Q: How does a nanobody grip a surface crowded with lysines yet broken up by hydrophobic patches and exposed backbone? That is the problem posed by this site on a Mut7-C RNAse domain-containing protein from Sulfurimonas sp.

The target sequence is: MKFIADCHLGKIAKYLRIFGFDTLYFQSIDDDDIIEIAHKEQRFLLTSDKILYERMKHHNALYLAHAGFEEQLREIFHHYKLFDKSKPLSRCIKCNGELEKIEKHEAIEELKAKTKKYFDTFARCRECGKVYWHGDHYKNMLKFTSEFIAYNKKETKF

The starting nanobody is: QVQLQESGGGLVQAGGSLRLSCAASGNLLDFDDVGWYRQAPGKEREFVASIDAGIFIDYADSVKGRFTISRDNAKNTVYLQMNSLKPEDTAVYYCAVELLRSRPGSGGPDYWGQGTQVTVSS

Predicted structure:
């Protein structure tokens, strides 16, 4: 299941990546180009722009009318049935690349000095090289993802 | 483009406090990661703290309990409250931003400030 988010949905795109979903986001992109990428790569378009949504004619698109981030995320999860498809922290949050597990000695540039001393689990993005480790940021994201799934999987919206 | 300006550095005695500010201009969004880094003379730059929308906060173990990062999105400003300062905290402190993107780019911060000197004397 692959997504592309319009420029107004950057926070949604970030959090879909936190849950492990392949989600493209561009700060600036023409509507024609976003539609072309969505079709060529078989991605579901997420948009709050009704004109852009209508150009997709419901073909692999979801219109998000709600303004609230959590309501939008909940709607996406219910619509695409994502609650049991999540792979938290398996995808690069920054650039959408795939993560690979790496050894401590390979995590050279971002983990020098004291960070290197206190952490033992590392991953690196295959595309942009960003290194991730199991610090407080990681633990907070795991907590958020598990709580979101637990609370919202039980709730049925009318 | 994002431009970053640090302020609030200076000379302080051990045990004292300082509050650093990082004022951002340009297209900084509330979901972009803002972090503080520091570099002492002759040492490698090290991570200090980071904040994302005020929800996901991380600290280096060496500063936990002493430093607090916070963010005022209305002012596009990130703060680092530094308490119980030690001579080992002496460094140039840099503010940095990581932008959300797709596809190729560096894995490190995209924009850096000029830095502000913090000197902690005995």
């Amino acid at each position: 299941m692959k997504f592309i988010a319009d420029c107004h949905l950057g926070k949604i795109a970030k959090y879909l990546r936190i849950f492990g979903f392949d989600t493209l986001y561009f700060q600036s992109i023409d509507d024609d180009d976003i539609i072309e990428i969505a079709h060529k790569e078989q991605r579901f378009l997420l948009t709050s722009d009704k004109i852009l949504y209508e150009r997709m004619k419901h073909h692999n698109a979801l219109y998000l009318a709600h303004a609230g981030f959590e309501e939008q995320l909940r709607e996406i999860f219910h619509h695409y049935k994502l609650f049991d498809k999540s792979k938290p922290l398996s995808r690069c949050i920054k650039c959408n690349g795939e993560l690979e597990k790496i050894e401590k000695h390979e995590a050279i540039e971002e983990l020098k000095a004291k960070t290197k001393k206190y952490f033992d689990t590392f991953a690196r993005c295959r595309e942009c090289g960003k290194v991730y480790w199991h610090g407080d940021h990681y633990k907070n994201m795991l907590k958020f993802t598990s709580e979101f799934i637990a609370y919202n999987k039980k709730e049925t919206k009318f | 483009q994002v431009q970053l300006q640090e302020s609030g550095g200076g000379l302080v005695q051990a045990g004292g406090s300082l509050r650093l500010s990082c004022a951002a201009s340009g297209n900084l969004l509330d979901f972009d990661d803002v972090g503080w880094y520091r570099q002492a003379p002759g040492k490698e730059r090290e991570f200090v703290a980071s904040i994302d929308a005020g929800i996901f906060i991380d600290y280096a173990d060496s500063v936990k309990g002493r430093f607090t990062i916070s963010r005022d999105n209305a002012k596009n400003t990130v703060y680092l409250q530094m308490n119980s300062l030690k001579p080992e905290d002496t460094a140039v402190y840099y503010c940095a931003v990581e932008l959300l993107r797709s596809r190729p780019g560096s894995g490190g911060p995209d924009y850096w400030g000029q830095g502000t000197q913090v000197t902690v004397s005995s």

A: It has to accommodate the charges while finding hydrogen bonds and nonpolar contact among them. All structures and outcomes here come from computer prediction, with nothing measured at the bench. Residues are numbered sequentially along each chain, without an antibody numbering scheme.

Q: The first step is Glu98Val in the binder's CDR3, where the glutamate forms a salt bridge with target Lys130. What happens?

A: By the model, the variant is much less likely to bind, and it cannot be placed on the target with confidence. Valine cannot pair with lysine, which suggests the salt bridge is an anchor. Glu98 stays.

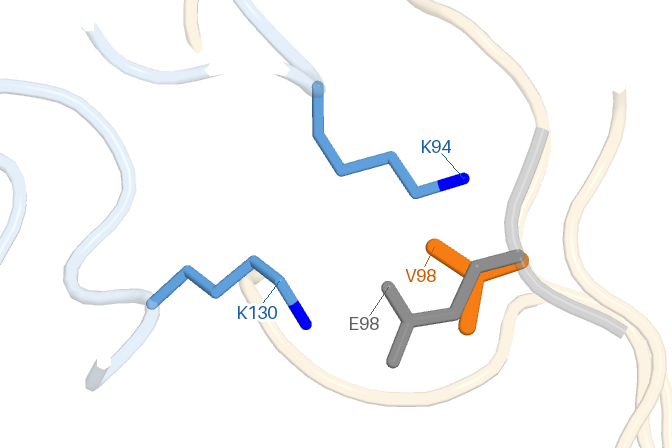
Glu98Val beside target Lys94 and Lys130, with the old side chain gray, the new one orange and target residues blue. The close-ups each come from a single predicted structure, whose polar contacts are dashed; the text counts only contacts that most of the models share.

Q: What about Leu99Arg/Arg101Gln, both in CDR3? Leu99 only grazes target Gln27 and Lys94. Arg101 makes backbone hydrogen bonds with target Arg17 and Lys94 and lies against Lys94 and Cys95.

A: The model rates this pair more likely to bind, making it the best design so far. Gln101 keeps those hydrogen bonds without putting a positive charge beside Lys94, while Arg99 remains peripheral. Relieving that repulsion is a plausible explanation, but neither mutation is tried alone.

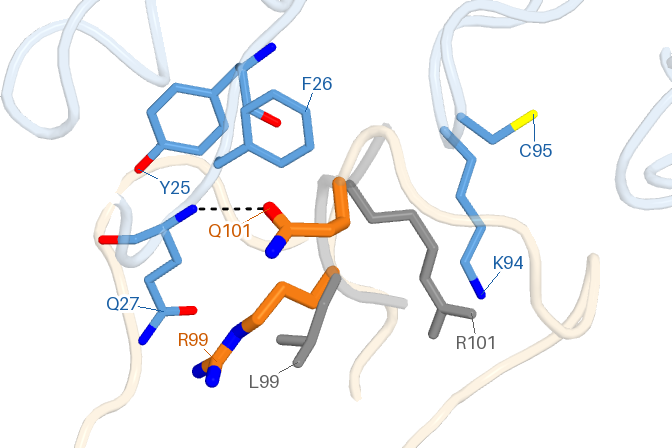
Leu99Arg/Arg101Gln near target Gln27, Lys94 and Cys95.

Q: Next is Phe56Ser/Gly108Glu. In CDR2, Phe56 rests against target Tyr15, Ile18, His137, Asn140, Met141 and Phe144. In CDR3, the Gly108 backbone hydrogen-bonds to target Lys94.

A: The predicted chance of binding hardly moves, and neither mutation is kept. Ser56 gives up the hydrophobic contacts but hydrogen-bonds to His137, and Glu108 retains the backbone bond. Binder Leu100 also gains contact with target Tyr25 and Ile93, so gains and losses may cancel.

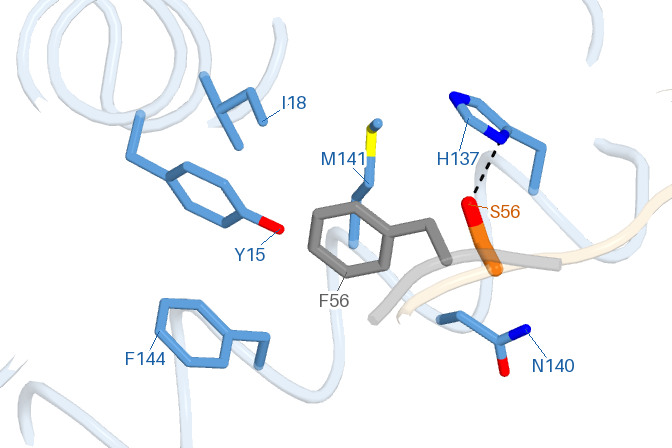
Phe56Ser with target Tyr15, His137, Asn140, Met141 and Phe144.

Q: And Phe56Gly/Arg99Gly, changing that same phenylalanine and the arginine that brushes target Gln27 and Lys94?

A: Binding becomes far less likely in the model, so both are dropped. The nanobody shifts, leaving Gly56 skimming the target from Lys130 to Trp133, and binder Phe31 moves from target Gly10 and Lys11 to Ile18 and Met141. Lost packing and looser loops could both contribute, and the two mutations cannot be separated.

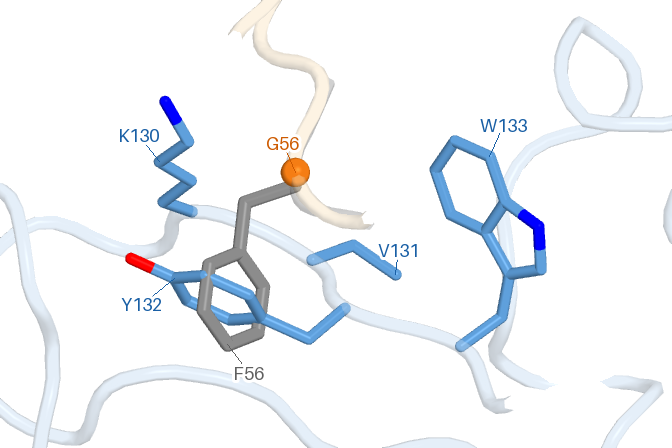
Phe56Gly near target Lys130 to Trp133, with the old binder overlaid on the new pose.

Q: Ile55 in CDR2 leans on target Tyr15. How does Ile55Val fare?

A: It is about as likely to bind as the best design so far, by the model, and is not adopted. The shorter valine makes no consistent contact with the target, so the isoleucine's contact seems dispensable.

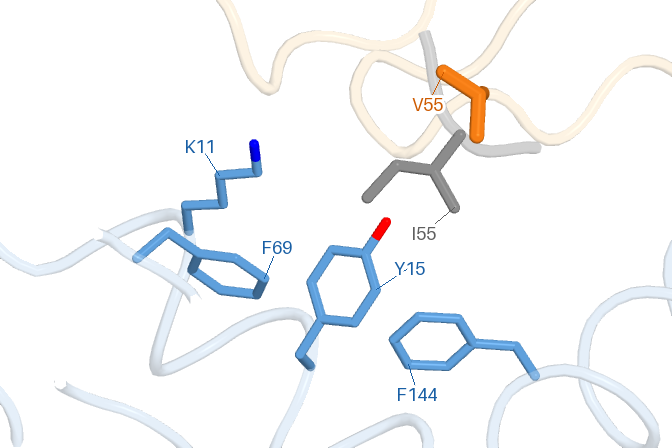
Ile55Val near target Lys11, Tyr15 and Phe144.

Q: The following step is Gly107Pro in CDR3. The glycine shares a backbone hydrogen bond with target Cys128.

A: This one is more likely to bind, according to the model, and becomes the best design so far. The hydrogen bond goes, but the proline ring settles against target Gly129 and Lys130. Elsewhere, binder Asp58 gains a salt bridge with target Lys116, and Leu100 meets target Tyr25. Proline restricts the backbone, so it may hold the loop in a suitable shape while adding contact.

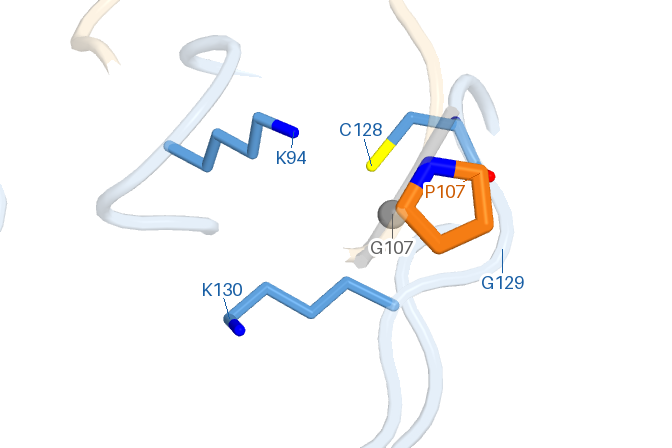
Gly107Pro beside target Cys128, Gly129 and Lys130.

Q: Arg103 in CDR3 sits near the positive charges of target Arg43 and Arg91. It also touches target Cys95 and Glu127, with a backbone hydrogen bond to Cys95. What does Arg103Asp do?

A: The model finds it much less likely to bind and settles on no reliable arrangement, so Arg103 stays. Perhaps aspartate is too short to replace the packing, or is repelled by Glu127. Nearby like charges alone are a poor guide to what a residue contributes.

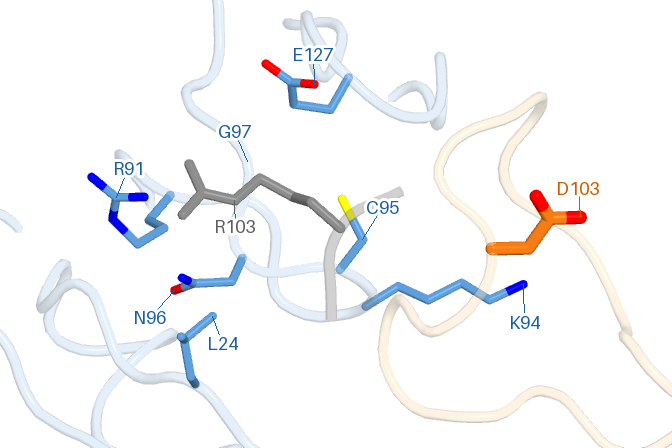
Arg103Asp overlaid on the earlier design's pose, near target Arg91, Cys95 and Glu127.

Q: What of its neighbor, with Ser102Gly? The serine hydrogen-bonds to target Arg17 and the Tyr25 backbone, and touches Phe26.

A: The predicted likelihood of binding rises, and this is now the best design so far. Gly102 bonds backbone to backbone with Tyr25, while binder Pro104 comes to rest on target Cys95 and Cys128. Removing the side chain probably lets the loop seat more snugly.

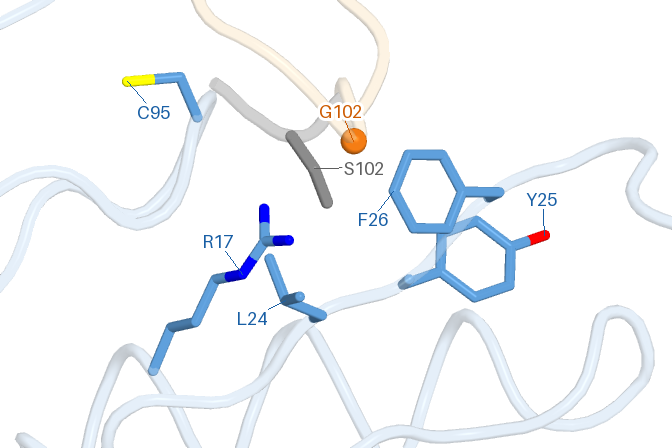
Ser102Gly with target Arg17, Tyr25 and Phe26.

Q: Then comes Leu100Thr in CDR3, where leucine nestles against target Ala13, Lys14 and Tyr25.

A: That makes the design less likely to bind, by the model, and leucine is retained. Threonine reaches only Lys14, and binder Pro104 loses contact with target Cys95. A short, polar side chain seems to fill this largely nonpolar spot poorly.

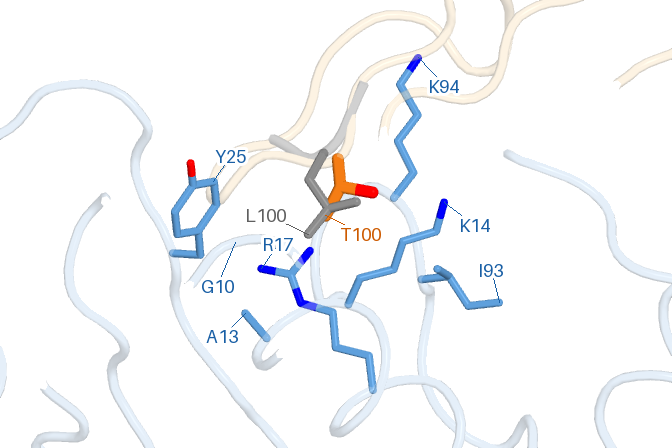
Leu100Thr among target Ala13, Lys14 and Tyr25.

Q: Asp58 in CDR2 lies against target His137. How about Asp58Val?

A: The model judges binding less likely, so Asp58 remains. Valine still touches His137, while binder Phe31 trades contact with target Lys14 for Tyr25. The contacts give no clear explanation, though losing a negative charge near target Lys116 may matter.

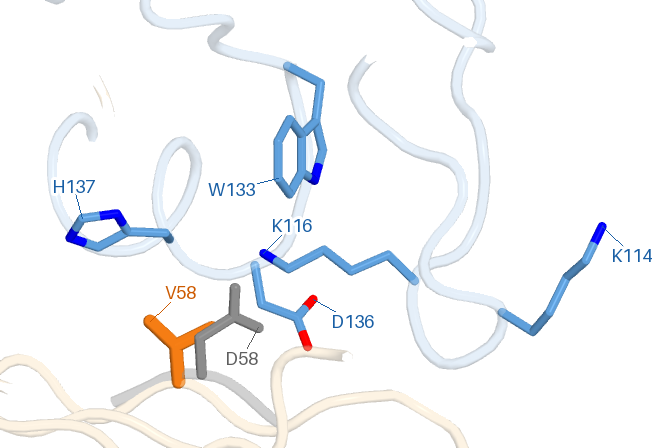
Asp58Val near target Lys114, Lys116 and His137.

Q: What does Phe56Val do alone? The ring currently covers target Tyr15, His137, Asn140, Met141 and Phe144.

A: The variant is less likely to bind in the prediction and is set aside. Of those partners, valine keeps only His137, although binder Ile55 picks up Tyr15 and Phe144. Valine offers neither the ring's breadth nor serine's hydrogen bond, which may explain the drop, though serine appears only alongside Gly108Glu.

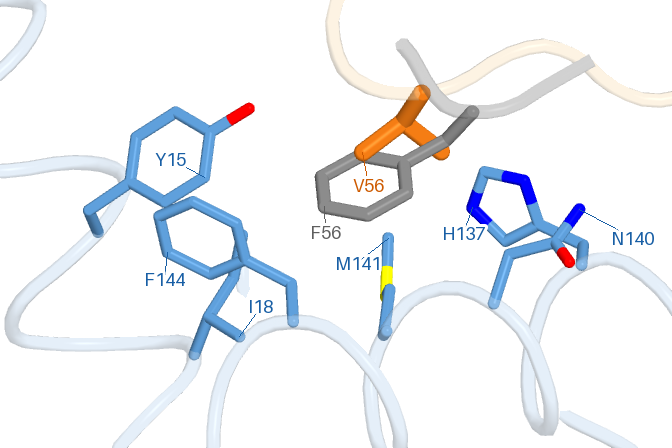
Phe56Val with target Tyr15, His137, Met141 and Phe144.

Q: And Gly108Arg, at the glycine whose backbone bonds to target Lys94?

A: By the model, the chance of binding falls, and glycine stays. Arg108 hydrogen-bonds to the target Cys128 backbone but presses a positive charge against Lys94, and binder Ser106 loses its own bond to that lysine. Repulsion is a likelier cause than bulk, since glutamate is tolerated here in the earlier pair.

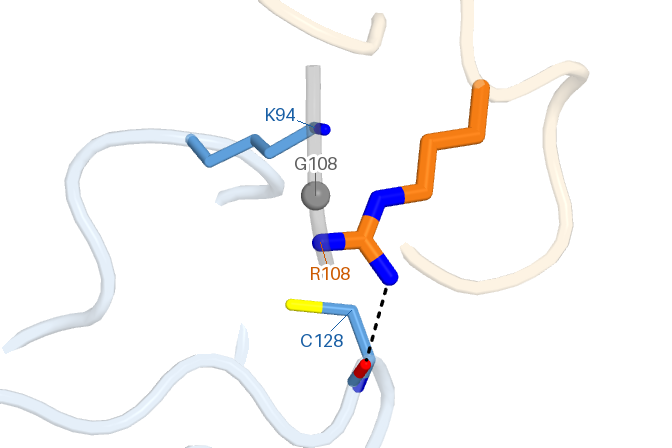
Gly108Arg beside target Lys94 and Cys128, with the old binder overlaid on the new pose.

Q: Another step combines Phe31Ile/Arg99Tyr. Phe31 in CDR1 contacts target Gly10, Lys11 and Lys14, with a backbone hydrogen bond to Lys14. Arg99 now rests on target Gln27.

A: Together they leave the design less likely to bind, by the model, and neither is carried forward. Ile31 keeps the hydrogen bond but no longer packs against Lys14, and Tyr99 only skims Gln27 and Lys94. Weaker packing at either position could be responsible.

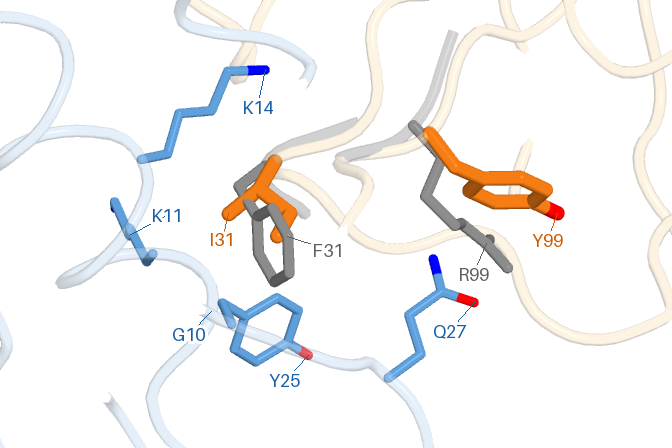
Phe31Ile/Arg99Tyr near target Gly10, Lys11, Lys14 and Gln27.

Q: Asp32 in CDR1 makes only glancing contact with target Lys14. What comes of Asp32Leu?

A: The model considers it far less likely to bind, so the aspartate is kept. Leucine finds no lasting partner, and neighboring Phe31 loses its contacts with target Gly10 and Lys11 and its hydrogen bond to Lys14. Asp32 may support the loop's shape or supply useful charge near the lysines.

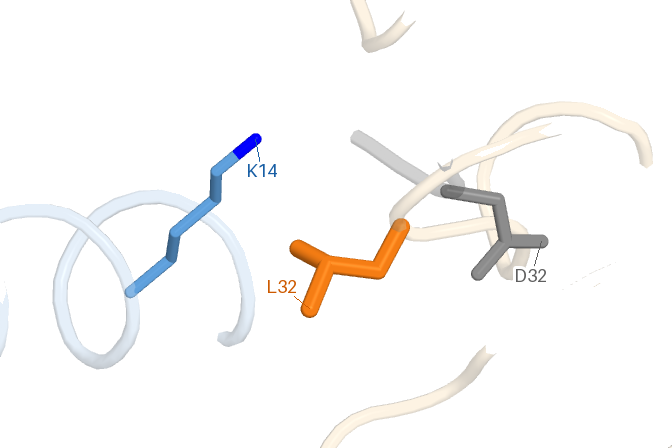
Asp32Leu beside target Lys14.

Q: What about Gln101Tyr? The glutamine lies along target Lys94, and its backbone bonds to both Lys94 and Arg17.

A: Predicted binding is much less likely, and Gln101 stays. Tyrosine preserves the Lys94 hydrogen bond but loses the one to Arg17, and binder Phe31, Leu100 and Pro104 all give up contacts. The rigid ring may unseat a loop that accommodates flexible glutamine or arginine.

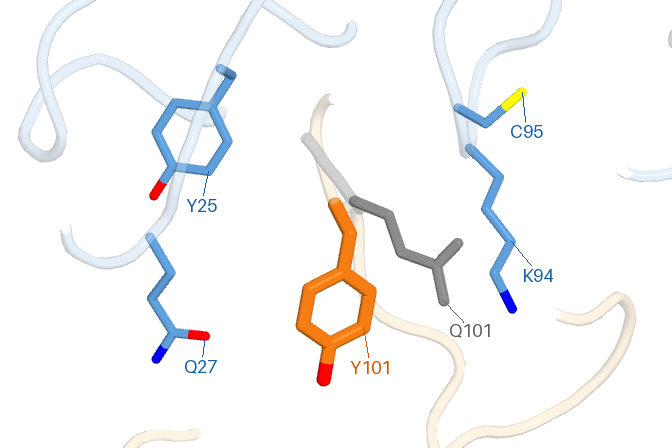
Gln101Tyr with target Tyr25, Gln27, Lys94 and Cys95.

Q: Which design comes out best overall?

A: The one carrying Leu99Arg/Arg101Gln/Ser102Gly/Gly107Pro. By the model, it is far more likely to bind than the starting nanobody, and its interface is predicted with confidence.

Its sequence is: QVQLQESGGGLVQAGGSLRLSCAASGNLLDFDDVGWYRQAPGKEREFVASIDAGIFIDYADSVKGRFTISRDNAKNTVYLQMNSLKPEDTAVYYCAVERLQGRPGSPGPDYWGQGTQVTVSS

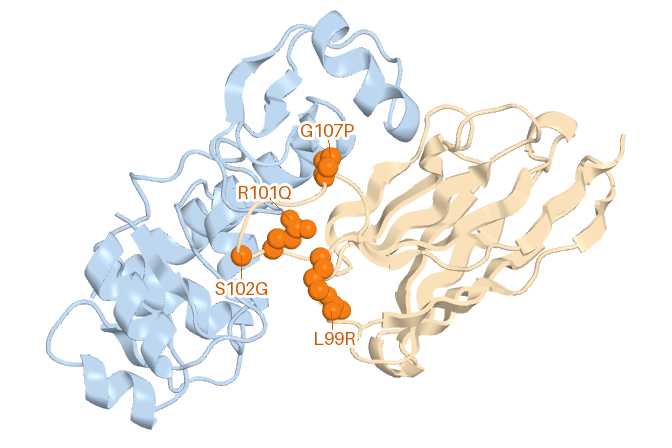
The whole final complex, with the target pale blue, the binder pale orange and side chains that differ from the start as orange spheres.

Q: So what does this target want from a binder?

A: The predictions favor acidic residues facing its lysines. Binder Glu98 pairs with Lys130 and Asp110 with Lys94, while Asp30 and Asp52 meet Lys11 and Lys14, though of these only Glu98 is probed. Asp32 and Asp58 also do better than hydrophobic replacements.

Between the charges, they favor broad nonpolar side chains: binder Leu100 against Ala13 and Tyr25, Phe56 over the patch around Tyr15 and Met141, and probably Phe31 by Gly10. CDR3 does best lying close enough to bond through its backbone, with a flexible, probably neutral residue at 101, glycine at 102, arginine at 103 and proline at 107.

They disfavor extra positive charge beside target Lys94, a bulky ring at binder position 101, aspartate at 103, and trimming Leu100 or Phe56 without a compensating interaction.